User: My target is a bacterial acylphosphatase, and the binder is a 67-residue minibinder.

Target: MKRIRLFISGYVQGVGFRWYVQRLAKRINVYGFVRNLRDGRVEALVEGKDELVEQFLQNLKEGSFKDQLEEIKKSEEEYQEEYSDFTIKF

Starting binder: GPSLESLKDQIDMLREMKSDIEEQEKRLGSKFTKARLEKVYRIFKKFFLEMFGSSSLFEAFWRENVQ

Folding the sequences together gives this model.
Amino acid sequence: MKRIRLFISGYVQGVGFRWYVQRLAKRINVYGFVRNLRDGRVEALVEGKDELVEQFLQNLKEGSFKDQLEEIKKSEEEYQEEYSDFTIKF
Amino acid sequence: GPSLESLKDQIDMLREMKSDIEEQEKRLGSKFTKARLEKVYRIFKKFFLEMFGSSSLFEAFWRENVQ
């Protein structure tokens, strides 16, 4: 089990990216949230089985929004078992 | 034709797009420019087509709720 926090730069607000992230997370079975930040980035917190969290990250990087992504800053955190769903926060 | 589950997904994606635009306009203090809306339209349409194979619901939603 692992937990990562992502700060995602690019043309990622106003274009359905939060919905895409939520759908990807639910399809892979990872949990957490995604939200817009005031500085124009998107923050995603993702926890679950190690291999599924890595699959989520890889699919995010190579998925439908690849050309809109400029940078993903990743940090690992201690797994908390905090979430049982993946939600869009406002 | 789309299933009920696919239609629910389409509506959810469209509502999220509108919510995201409104959130940014509130933060900006003004409506998006024509140029910014055109860019959003092109990007969102592309992904909507990739996800669902048809843009007819997106086009109707955009005209009624965004333009």

What is the site like?

Reply: It spans a target loop carrying Y11 and Q13 to G16, a helix with R18, W19 and R23, and patches around N36 and F65. The binder's first helix pairs D9 with target R23, and E16, D20 and E23 with target R18. Its second helix supplies the nonpolar I43, F44, F47, M51 and F52. All structures and binding effects here are computed, not measured.

User: What happens with the binder substitutions D to K at position 20, F to N at 47 and E to R at 50?

Reply: This mutant scores far below the start, with no reliable pose. Binder D20 normally pairs with target R18 and hydrogen bonds to target N36 and the G14 backbone. Lysine may repel that arginine, while asparagine lacks the ring that binder F47 rests against target F65.

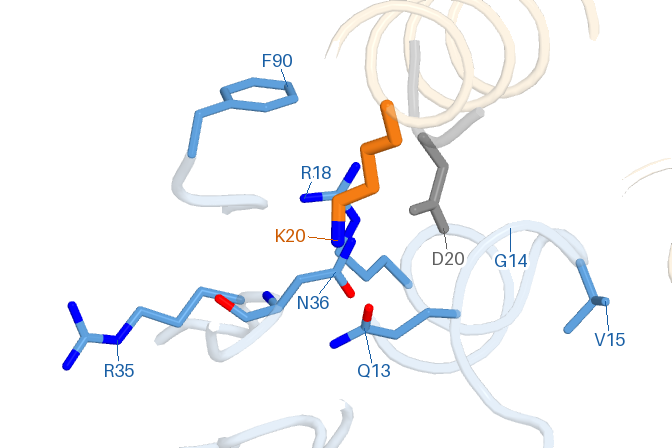
D to K at position 20, overlaid on the earlier pose near target G14, R18 and N36, with the old side chain gray, the new one orange and target residues blue. In every panel, a dashed line is a polar contact in that particular model; only those that persist from model to model count as bonds in the text.

User: And M to F at position 13, I to V at 21 and E to K at 23?

Reply: The predicted effect is negative, and the binder's placement is uncertain. In the start, M13 lies against target W19, I21 grazes target G14 and E23 pairs with target R18. The charge reversal or the rigid ring could be responsible.

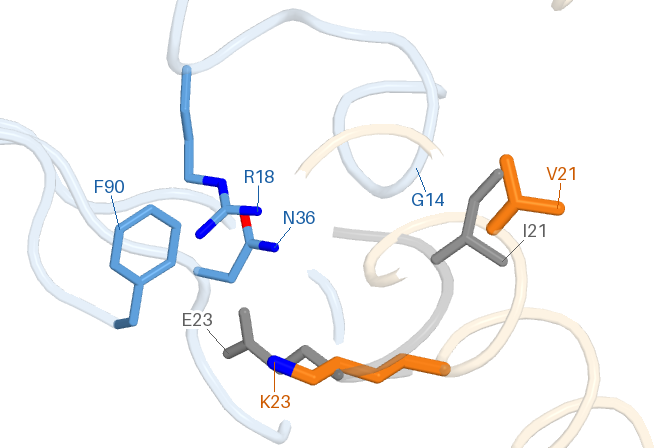
E to K at position 23 and I to V at 21, near target G14 and R18.

User: How about D to V at position 9, D to M at 20 and F to M at 47?

Reply: It is a much poorer predicted binder, without a dependable pose. Acids that pair with target R23 and R18 are removed along with an aromatic ring, so no single loss can be blamed.

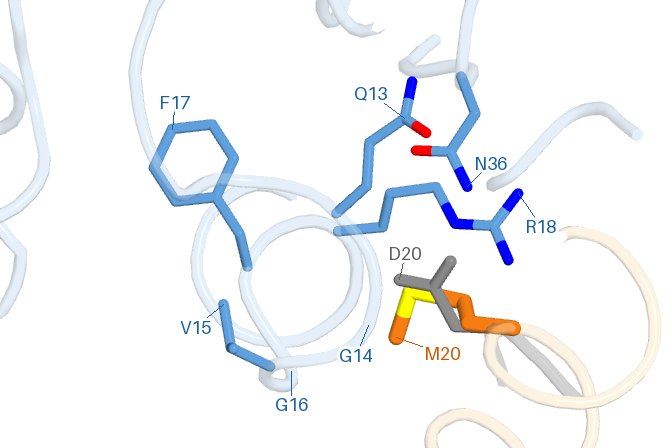
D to M at position 20, overlaid on the earlier pose near target G14, R18 and N36.

User: What about E to N at position 23, V to L at 40 and F to L at 44?

Reply: The combination is predicted to be damaging, and no clear pose emerges. Asparagine has no charge to offer target R18, and leucine may cover target V15 and G16 less well than the flat ring of binder F44.

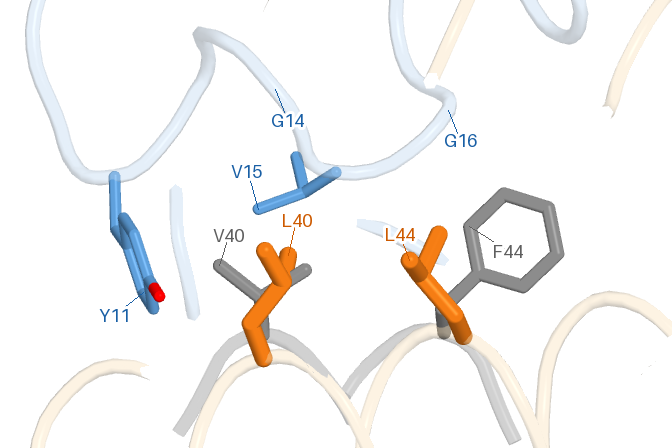
F to L at position 44 and V to L at 40, near target Y11, V15 and G16.

User: What of D to H at position 20, I to Q at 21 and E to S at 23?

Reply: It scores below the start, and its docking is unclear. Target R18 loses its salt bridges to binder D20 and E23, which histidine and serine cannot reproduce.

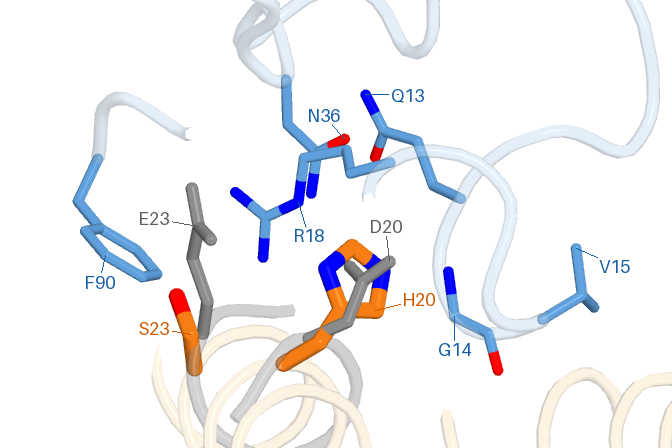
D to H at position 20 and E to S at 23, overlaid on the earlier pose near target G14, R18 and N36.

User: And M to Q at position 13, E to Q at 23 and K to G at 46?

Reply: The predicted effect is strongly negative, with the pose unresolved. Glutamine is a more polar neighbor for target W19 than binder M13, and a neutral one for target R18. Binder K46 only brushes target D67, but glycine there could loosen the second helix.

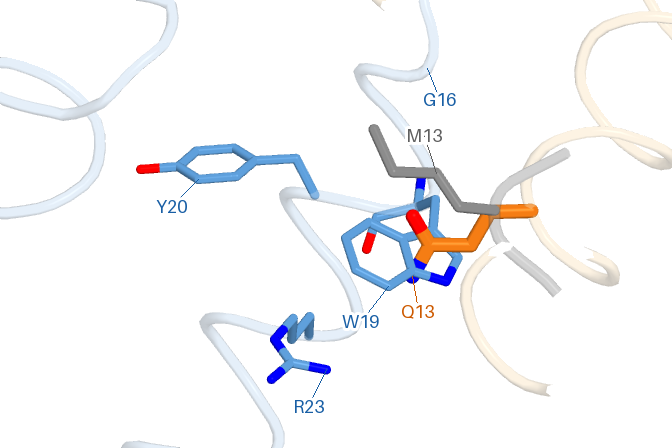
M to Q at position 13, overlaid on the earlier pose near target W19 and R23.

User: How do D to L at position 9, E to M at 23 and E to R at 25 fare?

Reply: This mutant scores far above the start and becomes the best design so far, so all three substitutions carry forward. Salt bridges to target R23 and R18 give way to light touches, L9 on target W19 and M23 on target R38. Position 25 has no stable target contact before or after. Elsewhere, binder E16 leaves target R18 for F90, binder R27 meets target D39, and binder R36 meets target Y11. The helices may settle more comfortably, though the substituted residues' own contacts hardly explain so large a gain.

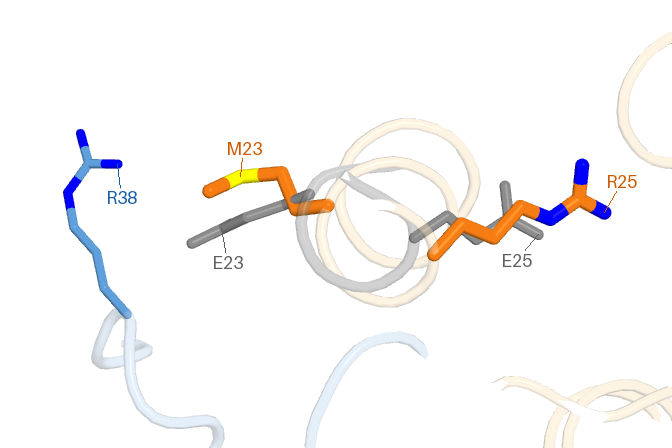
E to M at position 23 and E to R at 25, with target R38 and the old binder overlaid on the new pose.

User: From there, what about M to S at position 13, V to W at 40 and M to W at 51?

Reply: It scores far below the best design so far. W40 reaches beyond target V15 to Y11 and G14, and W51 lies against target W19 and R23. However, S13 keeps little of methionine's contact with target W19, and binder D20 and F44 no longer pack against target G14 and G16, respectively. The added bulk may disturb the fit along the loop.

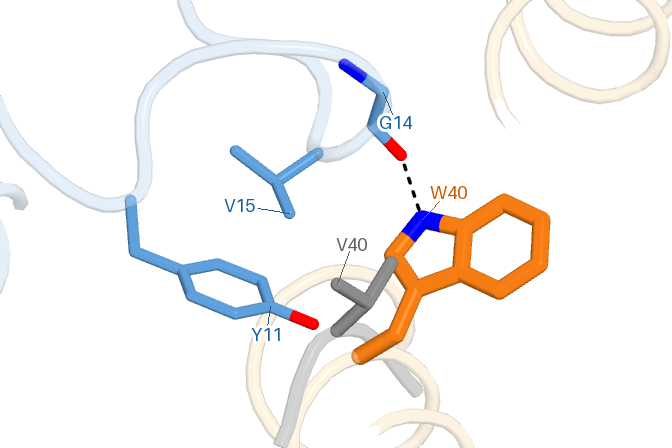
V to W at position 40, near target Y11, G14 and V15.

User: And D to P at position 20, F to Y at 47 and E to M at 50?

Reply: These are predicted to be very damaging, leaving no trustworthy pose. Proline removes the polar bonds of binder D20 and probably distorts the first helix. Tyrosine adds a hydroxyl where binder F47 sits among target W19, Y20 and F65.

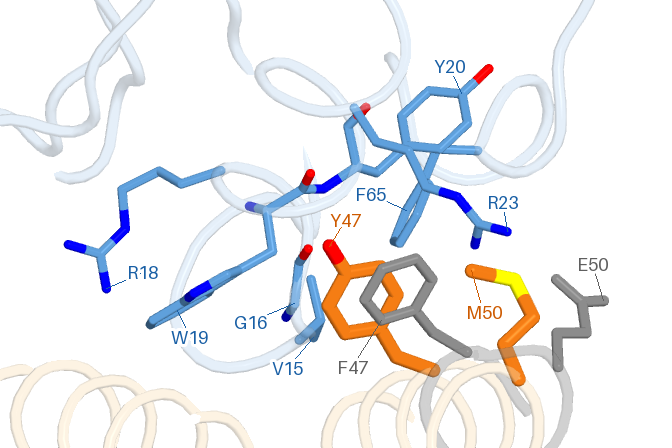
F to Y at position 47 and E to M at 50, overlaid on the earlier pose near target W19, Y20 and F65.

User: What happens with E to Q at position 16, K to Y at 39 and F to M at 47?

Reply: The result is a much poorer predicted binder whose placement is uncertain. Binder E16 lies against target W19 and F90, K39 against target Y11, and F47 among the target's aromatic rings. Disturbing any of these could matter.

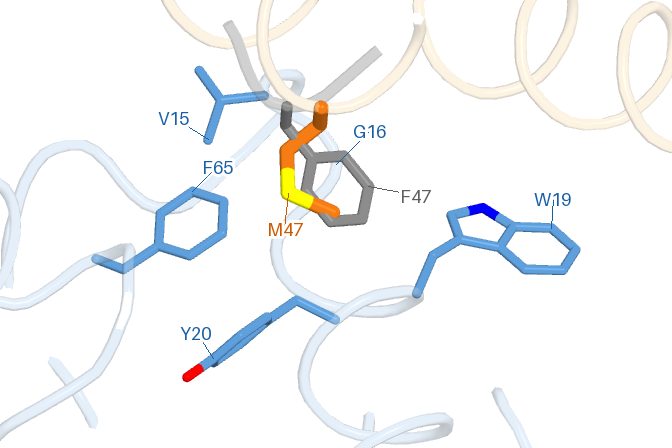
F to M at position 47, near target W19, Y20 and F65.

User: How about Q to M at position 24 and K to R at 39?

Reply: The predicted effect is strongly negative, with no settled pose. Methionine cannot replace the hydrogen bond from binder Q24 to the target Q13 backbone. Arginine keeps lysine's charge, but its broader tip may sit differently on target Y11.

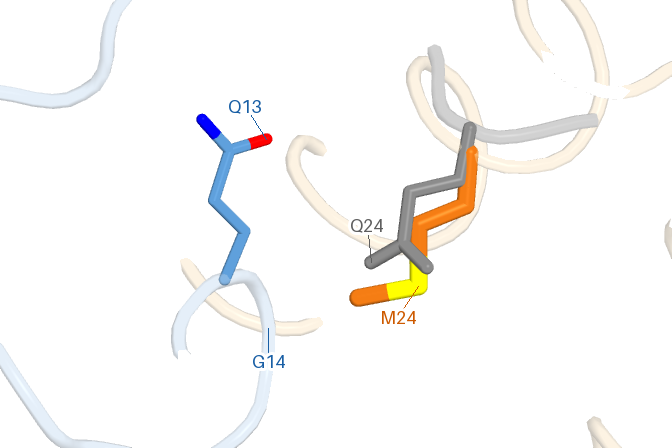
Q to M at position 24, overlaid on the earlier pose near target Q13 and G14.

User: And E to L at position 16 with V to W at 40?

Reply: This pair scores far below the best design so far, and its docking is unreliable. Leucine removes an acid beside target W19 and F90, while tryptophan may be too large where binder V40 meets target V15. Both mutants with W40 fare badly, though neither isolates it.

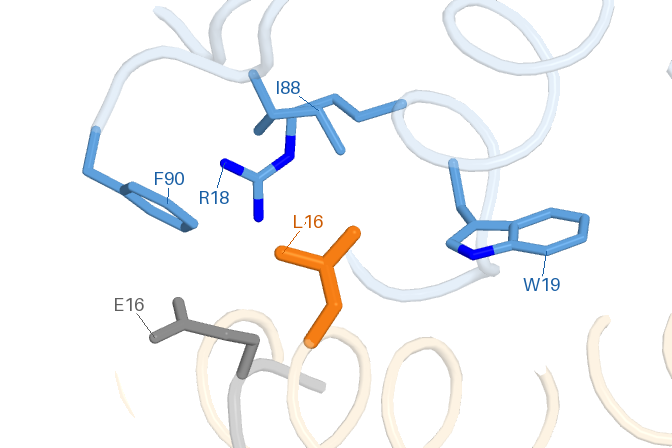
E to L at position 16, near target R18, W19 and F90.

User: What of K to W at position 39, I to F at 43 and F to S at 47?

Reply: Together they are predicted to be very damaging, and the pose is undefined. Binder I43 nestles among target Y11, V15, F65 and Q68, with binder K39 also on Y11. Larger rings might crowd that area, while serine would leave much of the space at 47 empty.

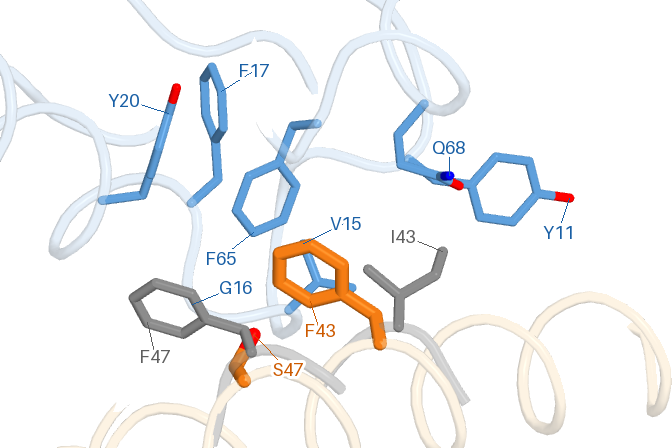
I to F at position 43 and F to S at 47, overlaid on the earlier pose near target Y11, V15 and F65.

User: How does E to D at position 16 do with F to M at 47?

Reply: It is a far poorer predicted binder. D16 gains a salt bridge to target R18 and a hydrogen bond to target W19. M47 keeps only target G16, losing W19, Y20 and F65. The lost ring contacts plausibly outweigh the new polar bonds.

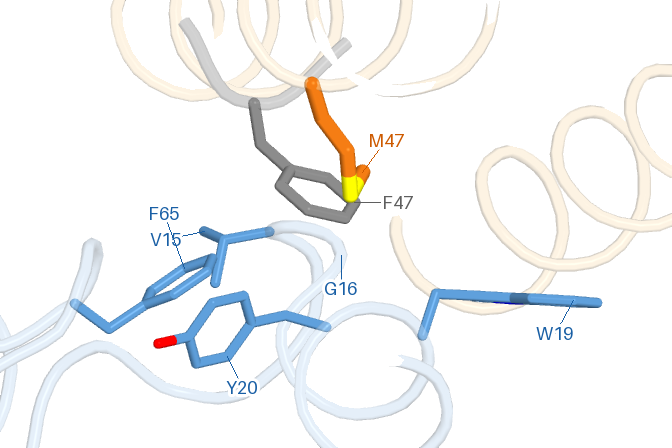
F to M at position 47, near target G16, W19, Y20 and F65.

User: What about D to G at position 20, R to L at 27 and V to S at 40?

Reply: The predicted effect is positive, and all three carry forward in the new best design so far. G20 gives up aspartate's bonds to target G14, R18 and N36, merely grazing them, while binder E16 gains backbone-mediated hydrogen bonds with target R18. S40 trades packing against target V15 for a hydrogen bond to target Y11, and L27 keeps the contact with target D39. Glycine may let the helix approach in a way that larger replacements at 20 cannot, but its share of the gain is unknown.

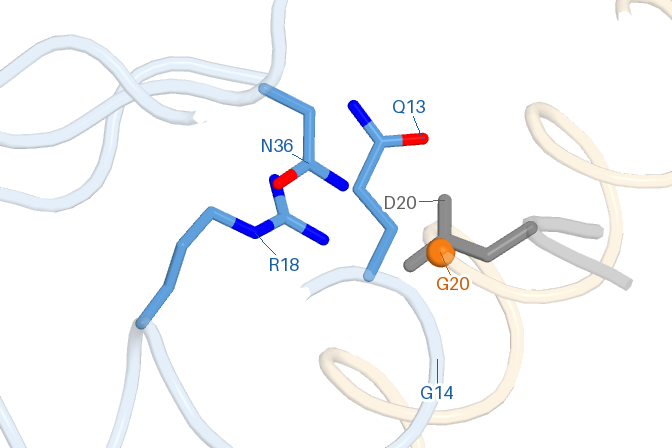
D to G at position 20, near target Q13, G14, R18 and N36.

User: And S to Y at position 19, I to W at 43 and F to L at 44?

Reply: This mutant scores far below the best design so far, with no credible pose. Binder S19 hydrogen bonds to target R18, and I43 fits against target Y11, V15 and Q68. Large rings may overfill both places, while leucine removes the ring covering target V15 and G16.

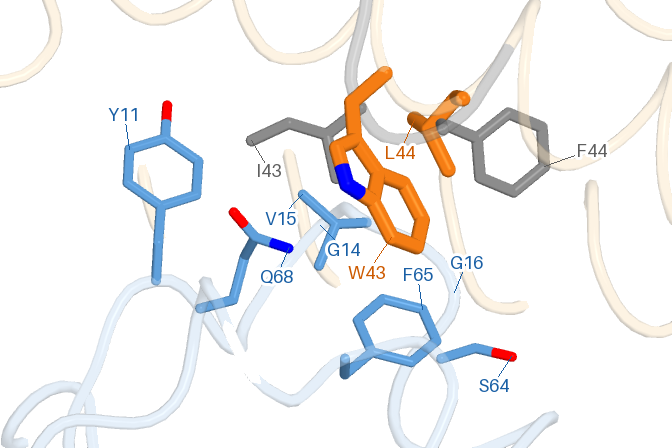
I to W at position 43 and F to L at 44, overlaid on the earlier pose near target Y11, V15 and G16.

User: How about E to D at position 16 with F to H at 47?

Reply: The pair is predicted to be advantageous, and both join the best design so far. The shorter D16 keeps the salt bridge to target R18 and hydrogen bonds to the target W19 backbone. H47 leaves target W19 and Y20, stays against S64 and F65, and adds a hydrogen bond to target Q68. Binder M23 also settles against target L37 and R38. Since D16 fares badly alongside M47, a ring at 47 may matter, although those mutants differ elsewhere too.

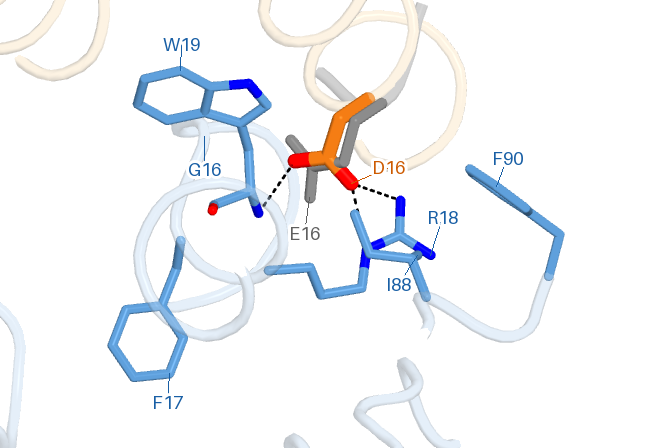
E to D at position 16, near target R18 and W19.

User: What happens with M to F at position 13 and H to F at 47?

Reply: The predicted effect is strongly negative, and the binder shifts. F13 touches target F90 as well as W19, while F47 exchanges target S64, F65 and Q68 for W19. Binder D16 loses its hydrogen bonds with target R18 and W19. Because F47 is present in earlier best designs, F13 is the likelier cause, though it is not tested alone.

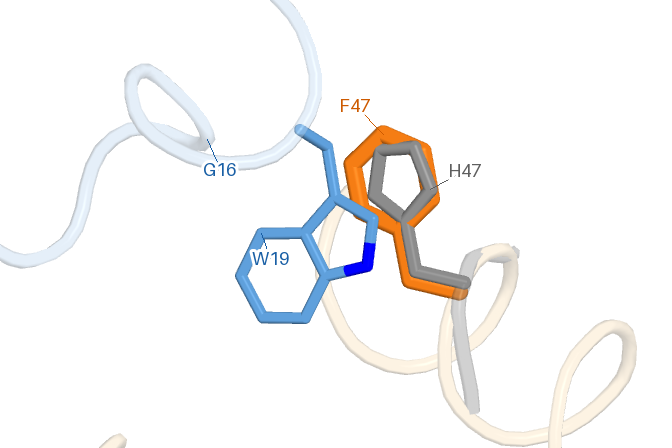
H to F at position 47, near target G16 and W19, with the old binder overlaid on the new pose.

User: And M to F at position 13, G to D at 20 and M to R at 51?

Reply: It is a much poorer predicted binder. D20 regains its salt bridge to target R18 and bonds to the target G14 and V15 backbone, and F13 and R51 both stay against target W19. Yet binder D16 again loses its hydrogen bonds with target R18 and W19. The shared F13 may displace it, or D20 may compete for the arginine.

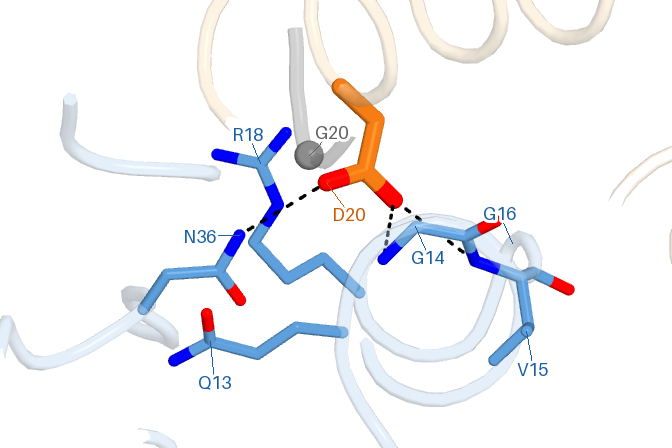
G to D at position 20, near target G14, V15 and R18.

User: Which design is best overall, and what does this target want?

Reply: The best carries L9, D16, G20, M23, R25, L27, S40 and H47. It scores far above the start, with a confidently predicted interface.

Final binder: GPSLESLKLQIDMLRDMKSGIEMQRKLLGSKFTKARLEKSYRIFKKHFLEMFGSSSLFEAFWRENVQ

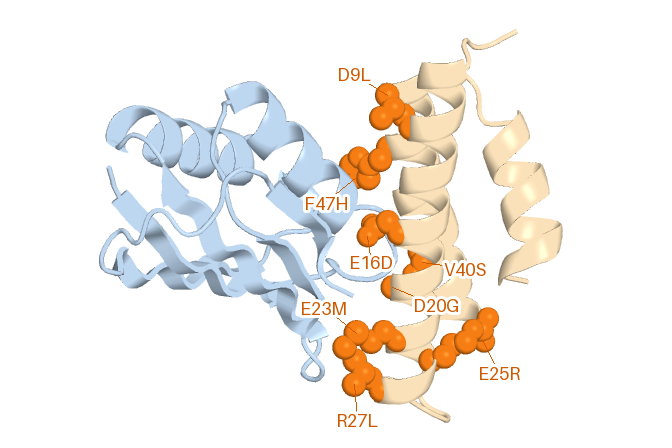
The whole final complex, with the target pale blue, the binder pale orange and side chains that differ from the start as orange spheres.

Every mutant combines substitutions, so preferences at single positions are inferences. On the binder's first helix, the predictions favor a short acid at 16 engaging target R18 and the W19 backbone, with serine at 19 and glycine at 20. They favor nonpolar, nonaromatic side chains on either side: L9 and M13 on target W19, and M23 and L27 by target R38.

On the second helix, they favor a small hydrogen-bonding residue at 40 for target Y11, I43 and F44 over target V15, and a polar ring at 47 reaching target F65 and Q68. Binder M51 and F52 complete the cover of target W19.

They disfavor mutants with phenylalanine or polar residues at 13, bulky rings at 19, 39, 40 or 43, or no ring at 44 or 47. An added salt bridge is no assurance of better predicted binding, especially when the hydrogen bonds of binder D16 are lost.